# Fitting an antibody to a mixed surface on an exonuclease-domain protein

How does an antibody grip a surface where acids, bases, greasy side chains and exposed backbone all lie close together? Burying a polar group costs it its water, so the binder must offer a partner in return while still fitting the nonpolar parts. That is the problem posed by this site on a 3'-5' exonuclease domain-containing protein from Acereae. All structures and binding effects here are inferred by computation, not observed.

Target sequence: MAKPEVLMAGGMTVLKPEVIYSVGDGRRCLTQFLERMYDHGGDMIVGFDTEWTSYYSVSEEKIQVKLLKFCNQGCVLLLDFAAYGYYVNHFFANDDIVFAGVHLNKSLEMLRKTWGRDIEIRNAVDLSEMAADVLHQPRLTAFGVRALATEVLGQPWKPRPYTLSMTYDPWSGTLGYERIECATIDAYATYKIANKLLSRNCP

Starting antibody Fv: VH: EVQLVESGGGLVQPGGSLRLSCAASGFTIRYVNMHWVRQATGKGLEWVSGINLNGRISYPDSVKGRFTISRENAKNSLYLQMNSLRAGDTAVYYCARGLVGVTPRLGDFDVWGQGTTVTVSS VL: DIQMTQSPSTLSASVGDRVTITCRASQSISNKLAWYQQKPGKAPKLLIYKASTLDSGVPSRFSGSGSGTEFTLTISSLQPDDFATYYCKQSYKGNTFGQGTKVEIK

The predicted pose of the binder on its target:
């Protein structure tokens, strides 16, 4: 599928996410994602976020993670859960990578509930907790990705569209442009927060 | 002014114990990798322990079971408990910070302390 | 365990000379190699990481190359401040330093 283009606020940054709907494409694209990280000589930080919902099935509340979002530098990978496989667990277990996310433990909890297996990230950082500690602002632990990005990076970030959350359908097929845009910005913001906080010059 | 300052070195008899301390300033120790590296007089460098930002600890076989690395986030400090000391443990012991963004379990030690001397002698 | 072997152990050079130090790993370590400089009585200082990336503030006369098992540190024009001992270190599996290369005034 052709890569959609996502413009940041003011149109200064163009991101072209890889949006993936199959295990085969997922394995290939993630391999390429890793190769670019190793080849570019940049950092080994992956911004990580999820989208999930709950629903009732046969008198039981169930969780469905629909989307996994990964970002390193300007590379964004959006993995539909149909593309999920053990290669993702191996990715999480990579000793060379720090996975960073806002409320990262919640994302893992939802993945474990969806997948039905214990999932471990080898090296993980919760960005809201880290920001609160390093910046001495306990209130930041409650911030979502966009609010935290605004505070940590010192620039405004486009708010997440409210209506997008209300219309999420875990049974839907391919992602529409607005959801791709939202997910791409979330992943990129998550990475930028992590890159800022994990730099050697951060207090 | 990122700084590491080691302390706790001294003279100890074989079989004895010592506890080294490393006080960090100018950064938060909780969110970096921390290591101990030693150097015997006139010899090369030897890595002896590491703890990553998630608390994962590693040791080489030469000190495994005898040395224990720990950190105290509230005091922004790293420790090395050394037990069953031998003459071969005589060295200057350095505290070092590892780069997280490069690799979280390493290794690329960008900040070092001045070292503290441990002498194991009868 | 991964062994790191440096060559030469000692080298004599004059200011202005091109100096090359090699480091060999007992197995592939990808690009997980760093170079450190140490002067007498001082702690080591990081020069290069990921085989070829200069640390901040390191003069451009220093360069690193290699991958897999063979690595080099090059000083393009030796300066008085560069007389020191140099160590390579792998970080692919644990941490192992080479034995060191002393660069002495000729």
């Amino acid at each position: 599928m052709a890569k959609p283009e996502v413009l940041m606020a003011g149109g200064m940054t163009v991101l072209k996410p890889e949006v993936i709907y199959s295990v085969g494409d997922g394995r290939r694209c993630l391999t390429q994602f890793l190769e670019r990280m190793y080849d570019h000589g940049g950092d080994m930080i992956v911004g990580f976020d999820t989208e999930w919902t709950s629903y009732y099935s046969v008198s039981e509340e169930k969780i469905q993670v629909k989307l996994l979002k990964f970002c390193n530098q300007g590379c964004v990978l959006l993995l539909d859960f149909a593309a999920y496989g053990y290669y993702v667990n191996h990715f999480f277990a990579n000793d060379d990578i720090v996975f960073a996310g806002v409320h990262l433990n919640k994302s893992l909890e939802m993945l474990r509930k969806t997948w039905g297996r214990d999932i471990e990230i080898r090296n993980a950082v919760d960005l809201s907790e880290m920001a609160a500690d390093v910046l001495h602002q306990p209130r930041l632990t409650a911030f979502g990705v966009r609010a935290l990005a605004t505070e940590v990076l010192g620039q405004p970030w486009k708010p997440r569209p409210y209506t997008l959350s209300m219309t999420y359908d875990p049974w839907s097929g391919t992602l529409g442009y607005e959801r791709i845009e939202c997910a791409t910005i979330d992943a990129y913001a998550t990475y930028k927060i992590a890159n800022k906080l994990l730099s050697r010059n951060c207090p | 002014e990122v700084q590491l300052v080691e302390s706790g070195g001294g003279l100890v008899q074989p079989g004895g114990s010592l506890r080294l301390s490393c006080a960090a300033s100018g950064f938060t120790i909780r969110y970096v990798n921390m290591h101990w590296v030693r150097q015997a007089t006139g010899k090369g460098l030897e890595w002896v322990s590491g703890i990553n930002l998630n608390g994962r600890i590693s040791y080489p076989d030469s000190v495994k079971g005898r040395f224990t690395i720990s950190r105290e986030n509230a005091k922004n400090s790293l420790y090395l408990q050394m037990n069953s000391l031998r003459a071969g443990d005589t060295a200057v012991y350095y505290c070092a910070r590892g780069l997280v963004g490069v690799t979280p379990r390493l290794g690329d030690f960008d900040v070092w302390g001045q070292g503290t001397t441990v002498t194991v002698s009868s | 365990d991964i062994q790191m072997t440096q060559s030469p152990s000692t080298l004599s050079a004059s200011v202005g000379d091109r100096v090359t130090i090699t480091c060999r790993a007992s197995q592939s370590i990808s690009n997980k190699l760093a170079w450190y400089q140490q002067k007498p009585g001082k702690a080591p200082k990081l020069l290069i990481y990921k085989a070829s990336t200069l640390d901040s503030g390191v003069p451009s006369r220093f360069s690193g190359s290699g991958s897999g098992t063979e690595f080099t540190l090059t000083i393009s024009s030796l300066q008085p401040d560069d007389f020191a001992t140099y160590y390579c270190k792998q970080s692919y599996k644990g941490n192992t330093f080479g034995q060191g290369t002393k660069v002495e005034i000729k």

Numbering is sequential along each chain. Antibody residues carry a VH or VL label, and unlabelled residues belong to the target. Each mutant is built on the running best and compared with it, and its swaps are carried forward only if it takes over that role.

## The helical patch and its neighbours

We begin with lysine in place of VH Tyr31 and aspartate in place of VH Arg97. Computed binding goes down sharply. The tyrosine, in CDR-H1, lies against Met130, Asp133 and Val134 on a target helix and hydrogen-bonds to Asp133, while the arginine only grazes Arg200. Both new charges look complementary on paper, but the mutant cannot be placed reliably on the target, so its contacts are unknown.

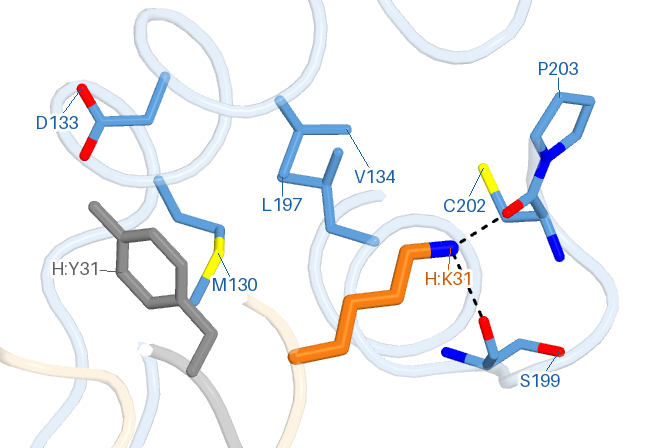
Lysine in place of VH Tyr31 near Met130, Asp133 and Val134, with the old side chain gray, the new one orange and target residues blue. Each close-up shows one of several predicted models, with close polar atoms joined by dashes; the text goes by what most predictions agree on, which may be fewer bonds.

With valine in place of VH Leu53 and glutamate in place of VH Asp110, the antibody is predicted to bind far more weakly. In CDR-H2, the shorter valine leaves Val125 and rests against Asn123. In CDR-H3, glutamate keeps the charge but loses aspartate's salt bridge to Arg200. Small gains elsewhere do not compensate, suggesting that reach matters even in conservative swaps.

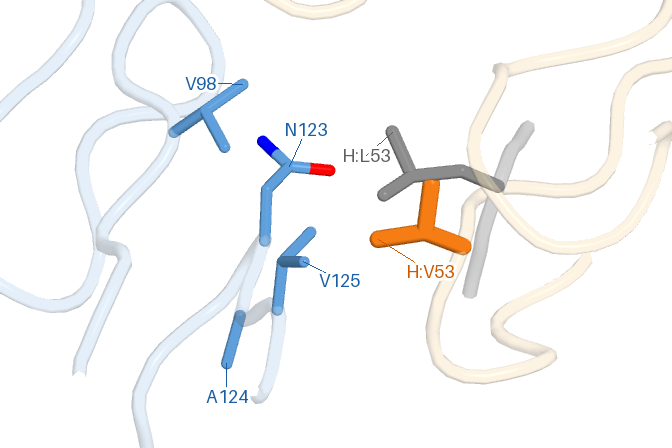
Valine in place of VH Leu53, beside Asn123, Ala124 and Val125.

Leucine in place of VH Tyr31, together with glutamine in place of VH Asp110, is predicted to be severely damaging. Leucine has no hydroxyl to offer Asp133, and glutamine has no charge for Arg200. No trustworthy complex emerges, so these explanations rest on chemistry alone.

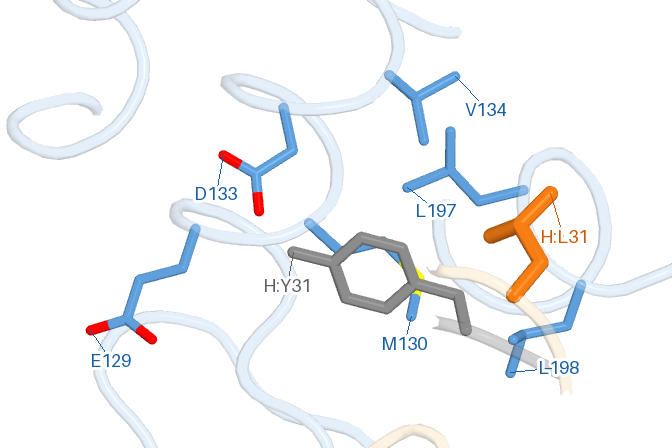
Leucine in place of VH Tyr31, near Met130, Asp133 and Val134.

Next come isoleucine in place of VH Thr28 and tyrosine in place of VL Lys32, and computed binding goes up. Threonine only skims Val134 and Pro203, whereas isoleucine settles against Asp133 and Val134, plausibly a better nonpolar fit. VH Arg30 also gains a salt bridge to Glu129. In CDR-L1, tyrosine gives up lysine's salt bridge to Asp96 and merely brushes that residue and Tyr38. The credit cannot be divided, and both swaps enter the running best.

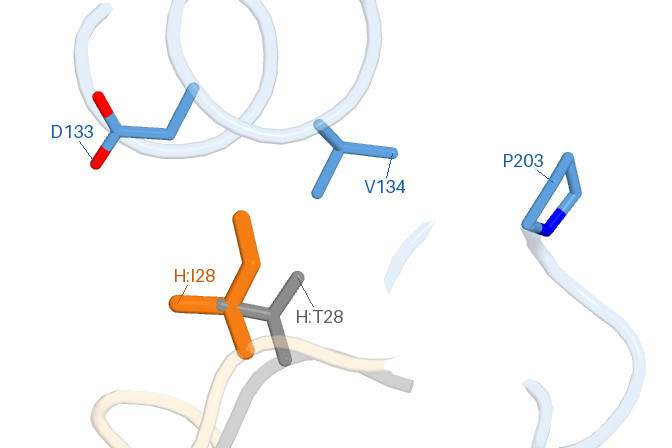
Isoleucine in place of VH Thr28, with Asp133, Val134 and Pro203.

Serine in place of VH Ile28 and phenylalanine in place of VH Tyr31 send computed binding steeply down. Serine trades the contact with Val134 for a hydrogen bond to Asp133. Phenylalanine still lies against Met130 and Asp133 but cannot make tyrosine's hydrogen bond, and VH Arg30 loses its salt bridge to Asp133. One new polar contact seems poor payment for these losses.

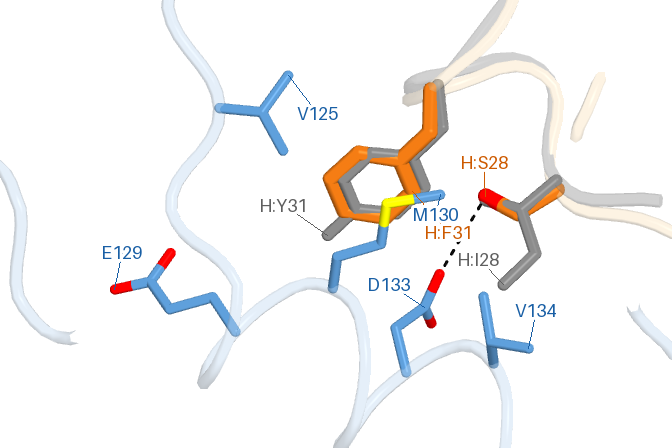
Serine in place of VH Ile28 and phenylalanine in place of VH Tyr31, facing Met130, Asp133 and Val134.

Pairing phenylalanine in place of VH Tyr31 with lysine in place of VH Gly101 is predicted to be damaging. The hydrogen bond to Asp133 again disappears. Lysine reaches Ile45 and Asn195, but glycine's backbone hydrogen bond with Met44 is lost, as are those from VL Lys50 to the backbone of Gly41 and Gly42. A long side chain may disturb the close approach to this target loop.

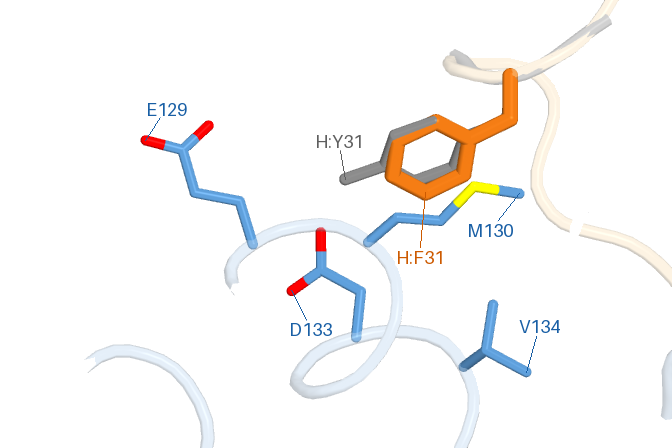
Phenylalanine in place of VH Tyr31, near Glu129, Met130, Asp133 and Val134.

## The strand and the loops around it

Glutamine in place of VH Asn54 and phenylalanine in place of VH Leu106 are predicted to be tolerated, with no real change. Asparagine touches Asn123 and hydrogen-bonds to the backbone of Ala124, while glutamine simply leans on Ala124. Neither residue at VH position 106 makes lasting contact with the target. The hydrogen bond appears dispensable in this pairing, but the running best stays as it is.

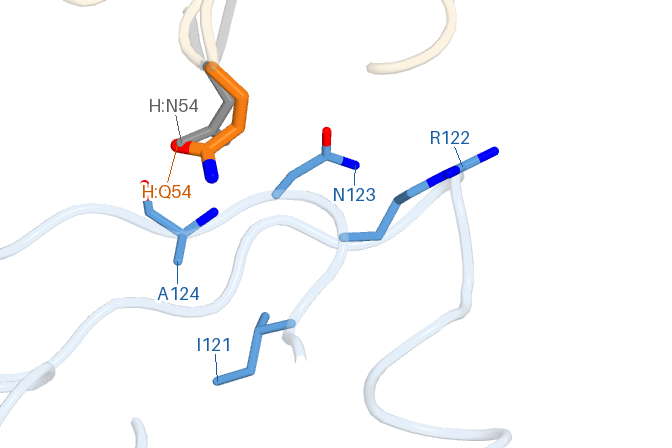
Glutamine in place of VH Asn54, alongside Arg122, Asn123 and Ala124.

Given arginine in place of VL Tyr32 and histidine in place of VL Lys50, the antibody is predicted to bind more weakly. Arginine restores a salt bridge to Asp96, which the tyrosine only brushes. Histidine, in CDR-L2, fails to keep lysine's hydrogen bonds to Gly41 and Gly42. A long, flexible amine probably reaches those backbone carbonyls better than a short ring does.

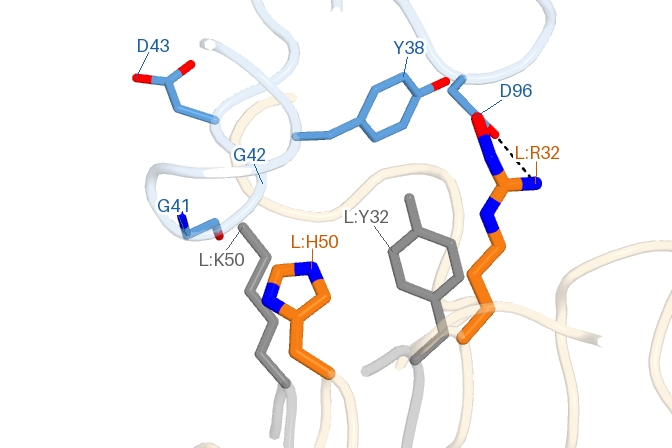
Arginine in place of VL Tyr32 and histidine in place of VL Lys50, with Gly41, Gly42 and Asp96.

Aspartate in place of VH Asn52, combined with glycine in place of VH Thr103, is predicted to be advantageous. Aspartate loses asparagine's hydrogen bond to Asn123. Glycine comes lightly up against Met44 and Asp96, where threonine has no stable contact, and VH Arg105 shifts its packing from Asp96 to Asp95. These contacts do not readily explain the gain, though glycine may let CDR-H3 settle more comfortably.

Both swaps are carried forward. In this new running best, VL Tyr32 hydrogen-bonds to Asp96, and VH Tyr31 also touches Val125.

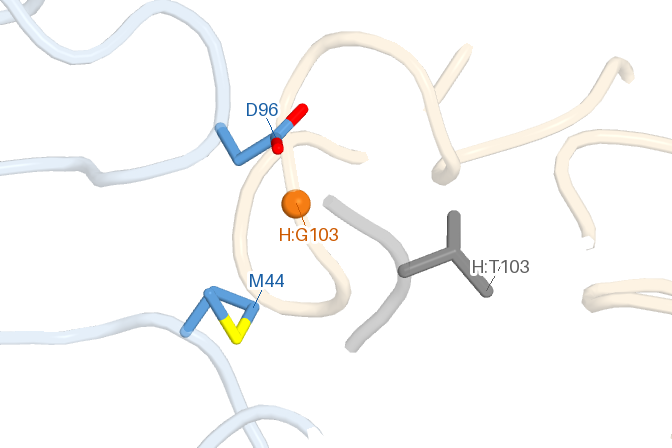
Glycine in place of VH Thr103, near Met44 and Asp96.

## CDR-H1 and the acidic loop

Computed binding goes down a long way with phenylalanine in place of VH Tyr31 and arginine in place of VH Gly101. The ring keeps its neighbours, and this time the backbone bond with Met44 survives. However, Asp133 loses the tyrosine's hydrogen bond and its salt bridge to VH Arg30, and VL Lys50 lets go of Gly41. Keeping the ring's packing is apparently not enough.

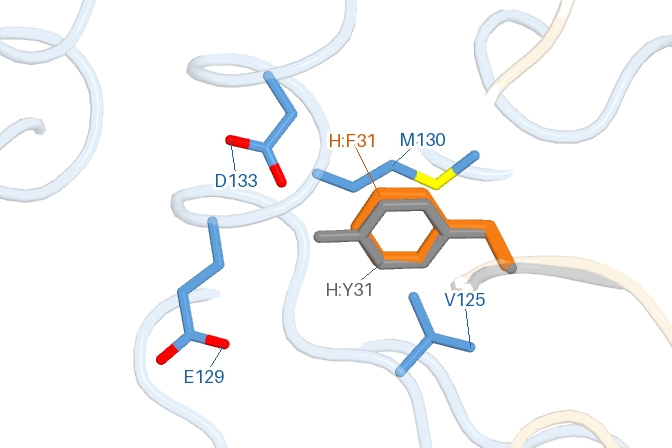
Phenylalanine in place of VH Tyr31, against Val125, Met130 and Asp133.

Another mutant has serine in place of VH Tyr31 and threonine in place of VH Gly103, and it is predicted to bind much more weakly. Serine touches only Met130, leaving Val125 and Asp133, while threonine loses glycine's light contacts. The whole antibody shifts, separating VH Arg30 from Glu129 and VL Lys50 from Gly41. A hydroxyl on so short a side chain seems unable to stand in for tyrosine's.

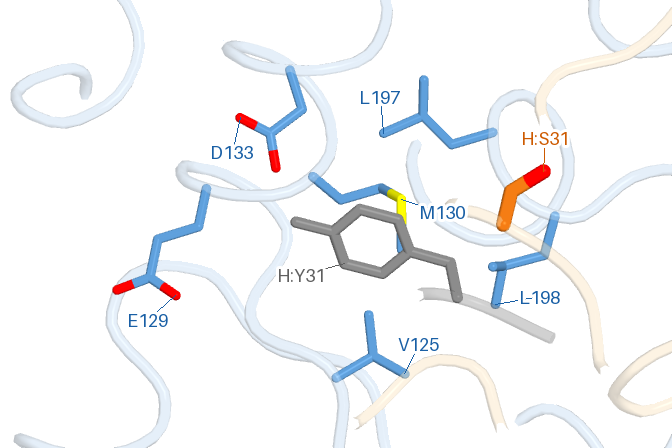
Serine in place of VH Tyr31, near Val125, Met130 and Asp133.

Isoleucine in place of VH Leu99 and asparagine in place of VL Tyr32 make computed binding go down. Leucine rests against Arg200, but isoleucine, which branches closer to the backbone, hardly reaches it. Asparagine retains neither tyrosine's packing nor its hydrogen bond with Asp96. Both replacements probably fall short of their partners.

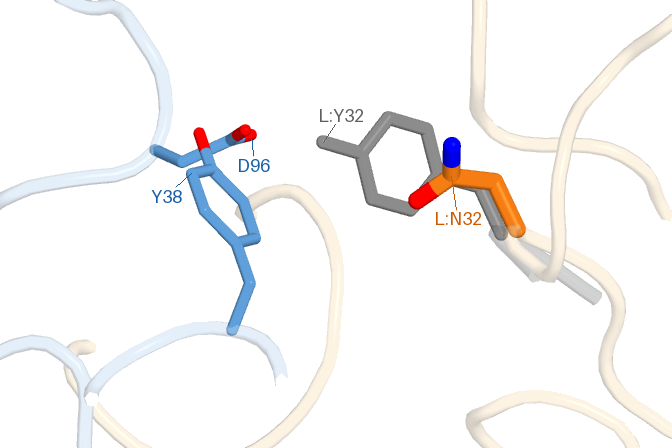
Asparagine in place of VL Tyr32, with Tyr38 and Asp96.

The combination of serine in place of VH Ile28 and phenylalanine in place of VH Arg105 is predicted to be highly damaging. Serine now holds no lasting contact where isoleucine covers Asp133 and Val134. Phenylalanine hydrogen-bonds to Asp96 through its backbone, but arginine's salt bridge to that residue and its contact with Asp95 are gone. A neutral ring is likely a poor match for adjacent acids.

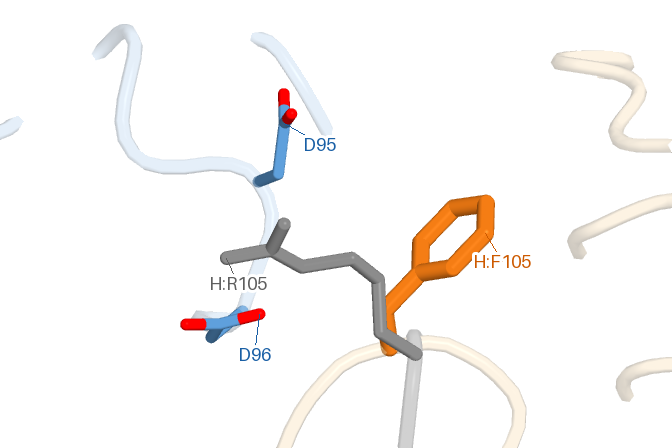
Phenylalanine in place of VH Arg105, beside Asp95 and Asp96.

For histidine in place of VH Tyr31 with methionine in place of VH Val102, the prediction is that the antibody binds more weakly. Histidine preserves the hydrogen bond to Asp133 and the contact with Met130, but misses Val125. Methionine lies against Gly42 and Asp43, whereas valine only skims Gly42 and Met44. The hydrogen bond alone may not replace tyrosine's larger surface, although methionine could also be responsible.

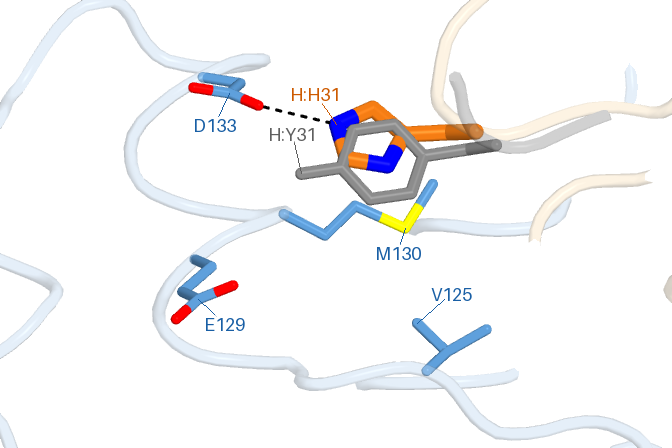
Histidine in place of VH Tyr31, near Val125, Met130 and Asp133.

## CDR-H3 and the rim of the site

Proline in place of VH Gly103 and phenylalanine in place of VL Tyr32 bring a large fall in computed binding. Proline touches more of the target than glycine does, meeting Tyr38, Gly42 and Met44, but phenylalanine drifts away from Asp96. Proline's rigid backbone may force an awkward shape on the loop that extra contact cannot repay.

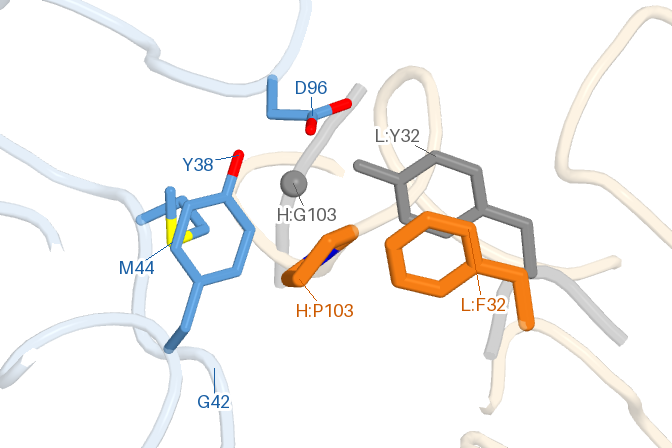
Proline in place of VH Gly103 and phenylalanine in place of VL Tyr32, with Tyr38, Gly42, Met44 and Asp96.

With histidine in place of VH Leu99 and leucine in place of VH Val102, computed binding holds about steady. Histidine keeps the contact with Arg200, adds Ser199 and hydrogen-bonds to the backbone of Leu198. The new leucine, like valine, makes only glancing contacts. The added bond may merely offset the cost of shedding water, and neither swap is kept.

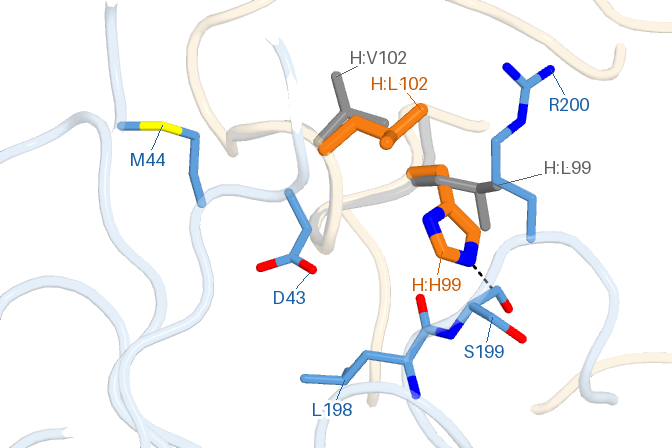
Histidine in place of VH Leu99 and leucine in place of VH Val102, near Asp43, Met44, Leu198 and Arg200.

Leucine in place of VH Ile28 and phenylalanine in place of VL Tyr32 are predicted to be tolerated, leaving the running best unchanged. Leucine covers Asp133 and Val134 as isoleucine does. Phenylalanine stays against Asp96 without the hydrogen bond, and VH Leu106 picks up Met44. VH Arg30 loses its salt bridges to Glu129 and Asp133, so these may not be essential. The result also points toward proline as the likelier problem in the earlier pairing with this phenylalanine.

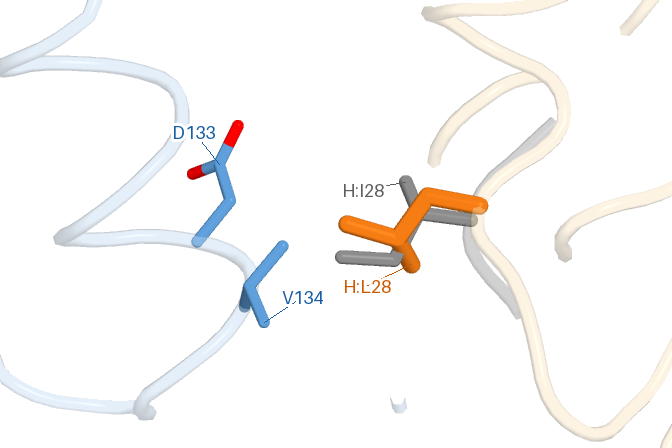
Leucine in place of VH Ile28, against Asp133 and Val134.

## What this target wants

The overall best design carries VH Ile28, VH Asp52, VH Gly103 and VL Tyr32. It is predicted to bind far more tightly than the starting antibody, and its interface is modelled with confidence.

Final antibody Fv: VH: EVQLVESGGGLVQPGGSLRLSCAASGFIIRYVNMHWVRQATGKGLEWVSGIDLNGRISYPDSVKGRFTISRENAKNSLYLQMNSLRAGDTAVYYCARGLVGVGPRLGDFDVWGQGTTVTVSS VL: DIQMTQSPSTLSASVGDRVTITCRASQSISNYLAWYQQKPGKAPKLLIYKASTLDSGVPSRFSGSGSGTEFTLTISSLQPDDFATYYCKQSYKGNTFGQGTKVEIK

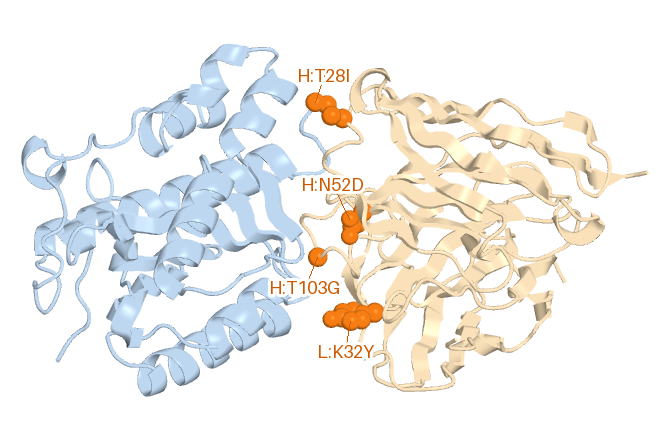
The whole final complex, with the target pale blue, the binder pale orange and side chains that differ from the start shown as orange spheres.

Every swap was tested in a pair, so advice on single positions is an inference. At the helix, the predictions favor VH Tyr31, whose ring spans Val125 and Met130 while its hydroxyl meets Asp133. Every mutant that replaces it fares worse. They also favor isoleucine or leucine at VH position 28, covering Val134.

At the acidic loop, they favor a positive VH Arg105 for Asp95 and Asp96, with an aromatic ring at VL position 32. Around Arg200, they favor the short acid VH Asp110, with leucine or histidine at VH position 99. VL Asp55 also forms a salt bridge to Arg200, and VH Pro104 sits against Ile97 and Val98, though neither was varied. Along the loop from Gly41 to Met44, the preferred arrangement is VL Lys50 reaching the backbone and glycines at VH positions 101 and 103.

The predictions argue against serine at VH position 28, long basic side chains at VH position 101, proline at VH position 103, and lengthening or neutralizing VH Asp110. Across the site, they favor side chains of the right reach and shape over simply adding charges or contacts.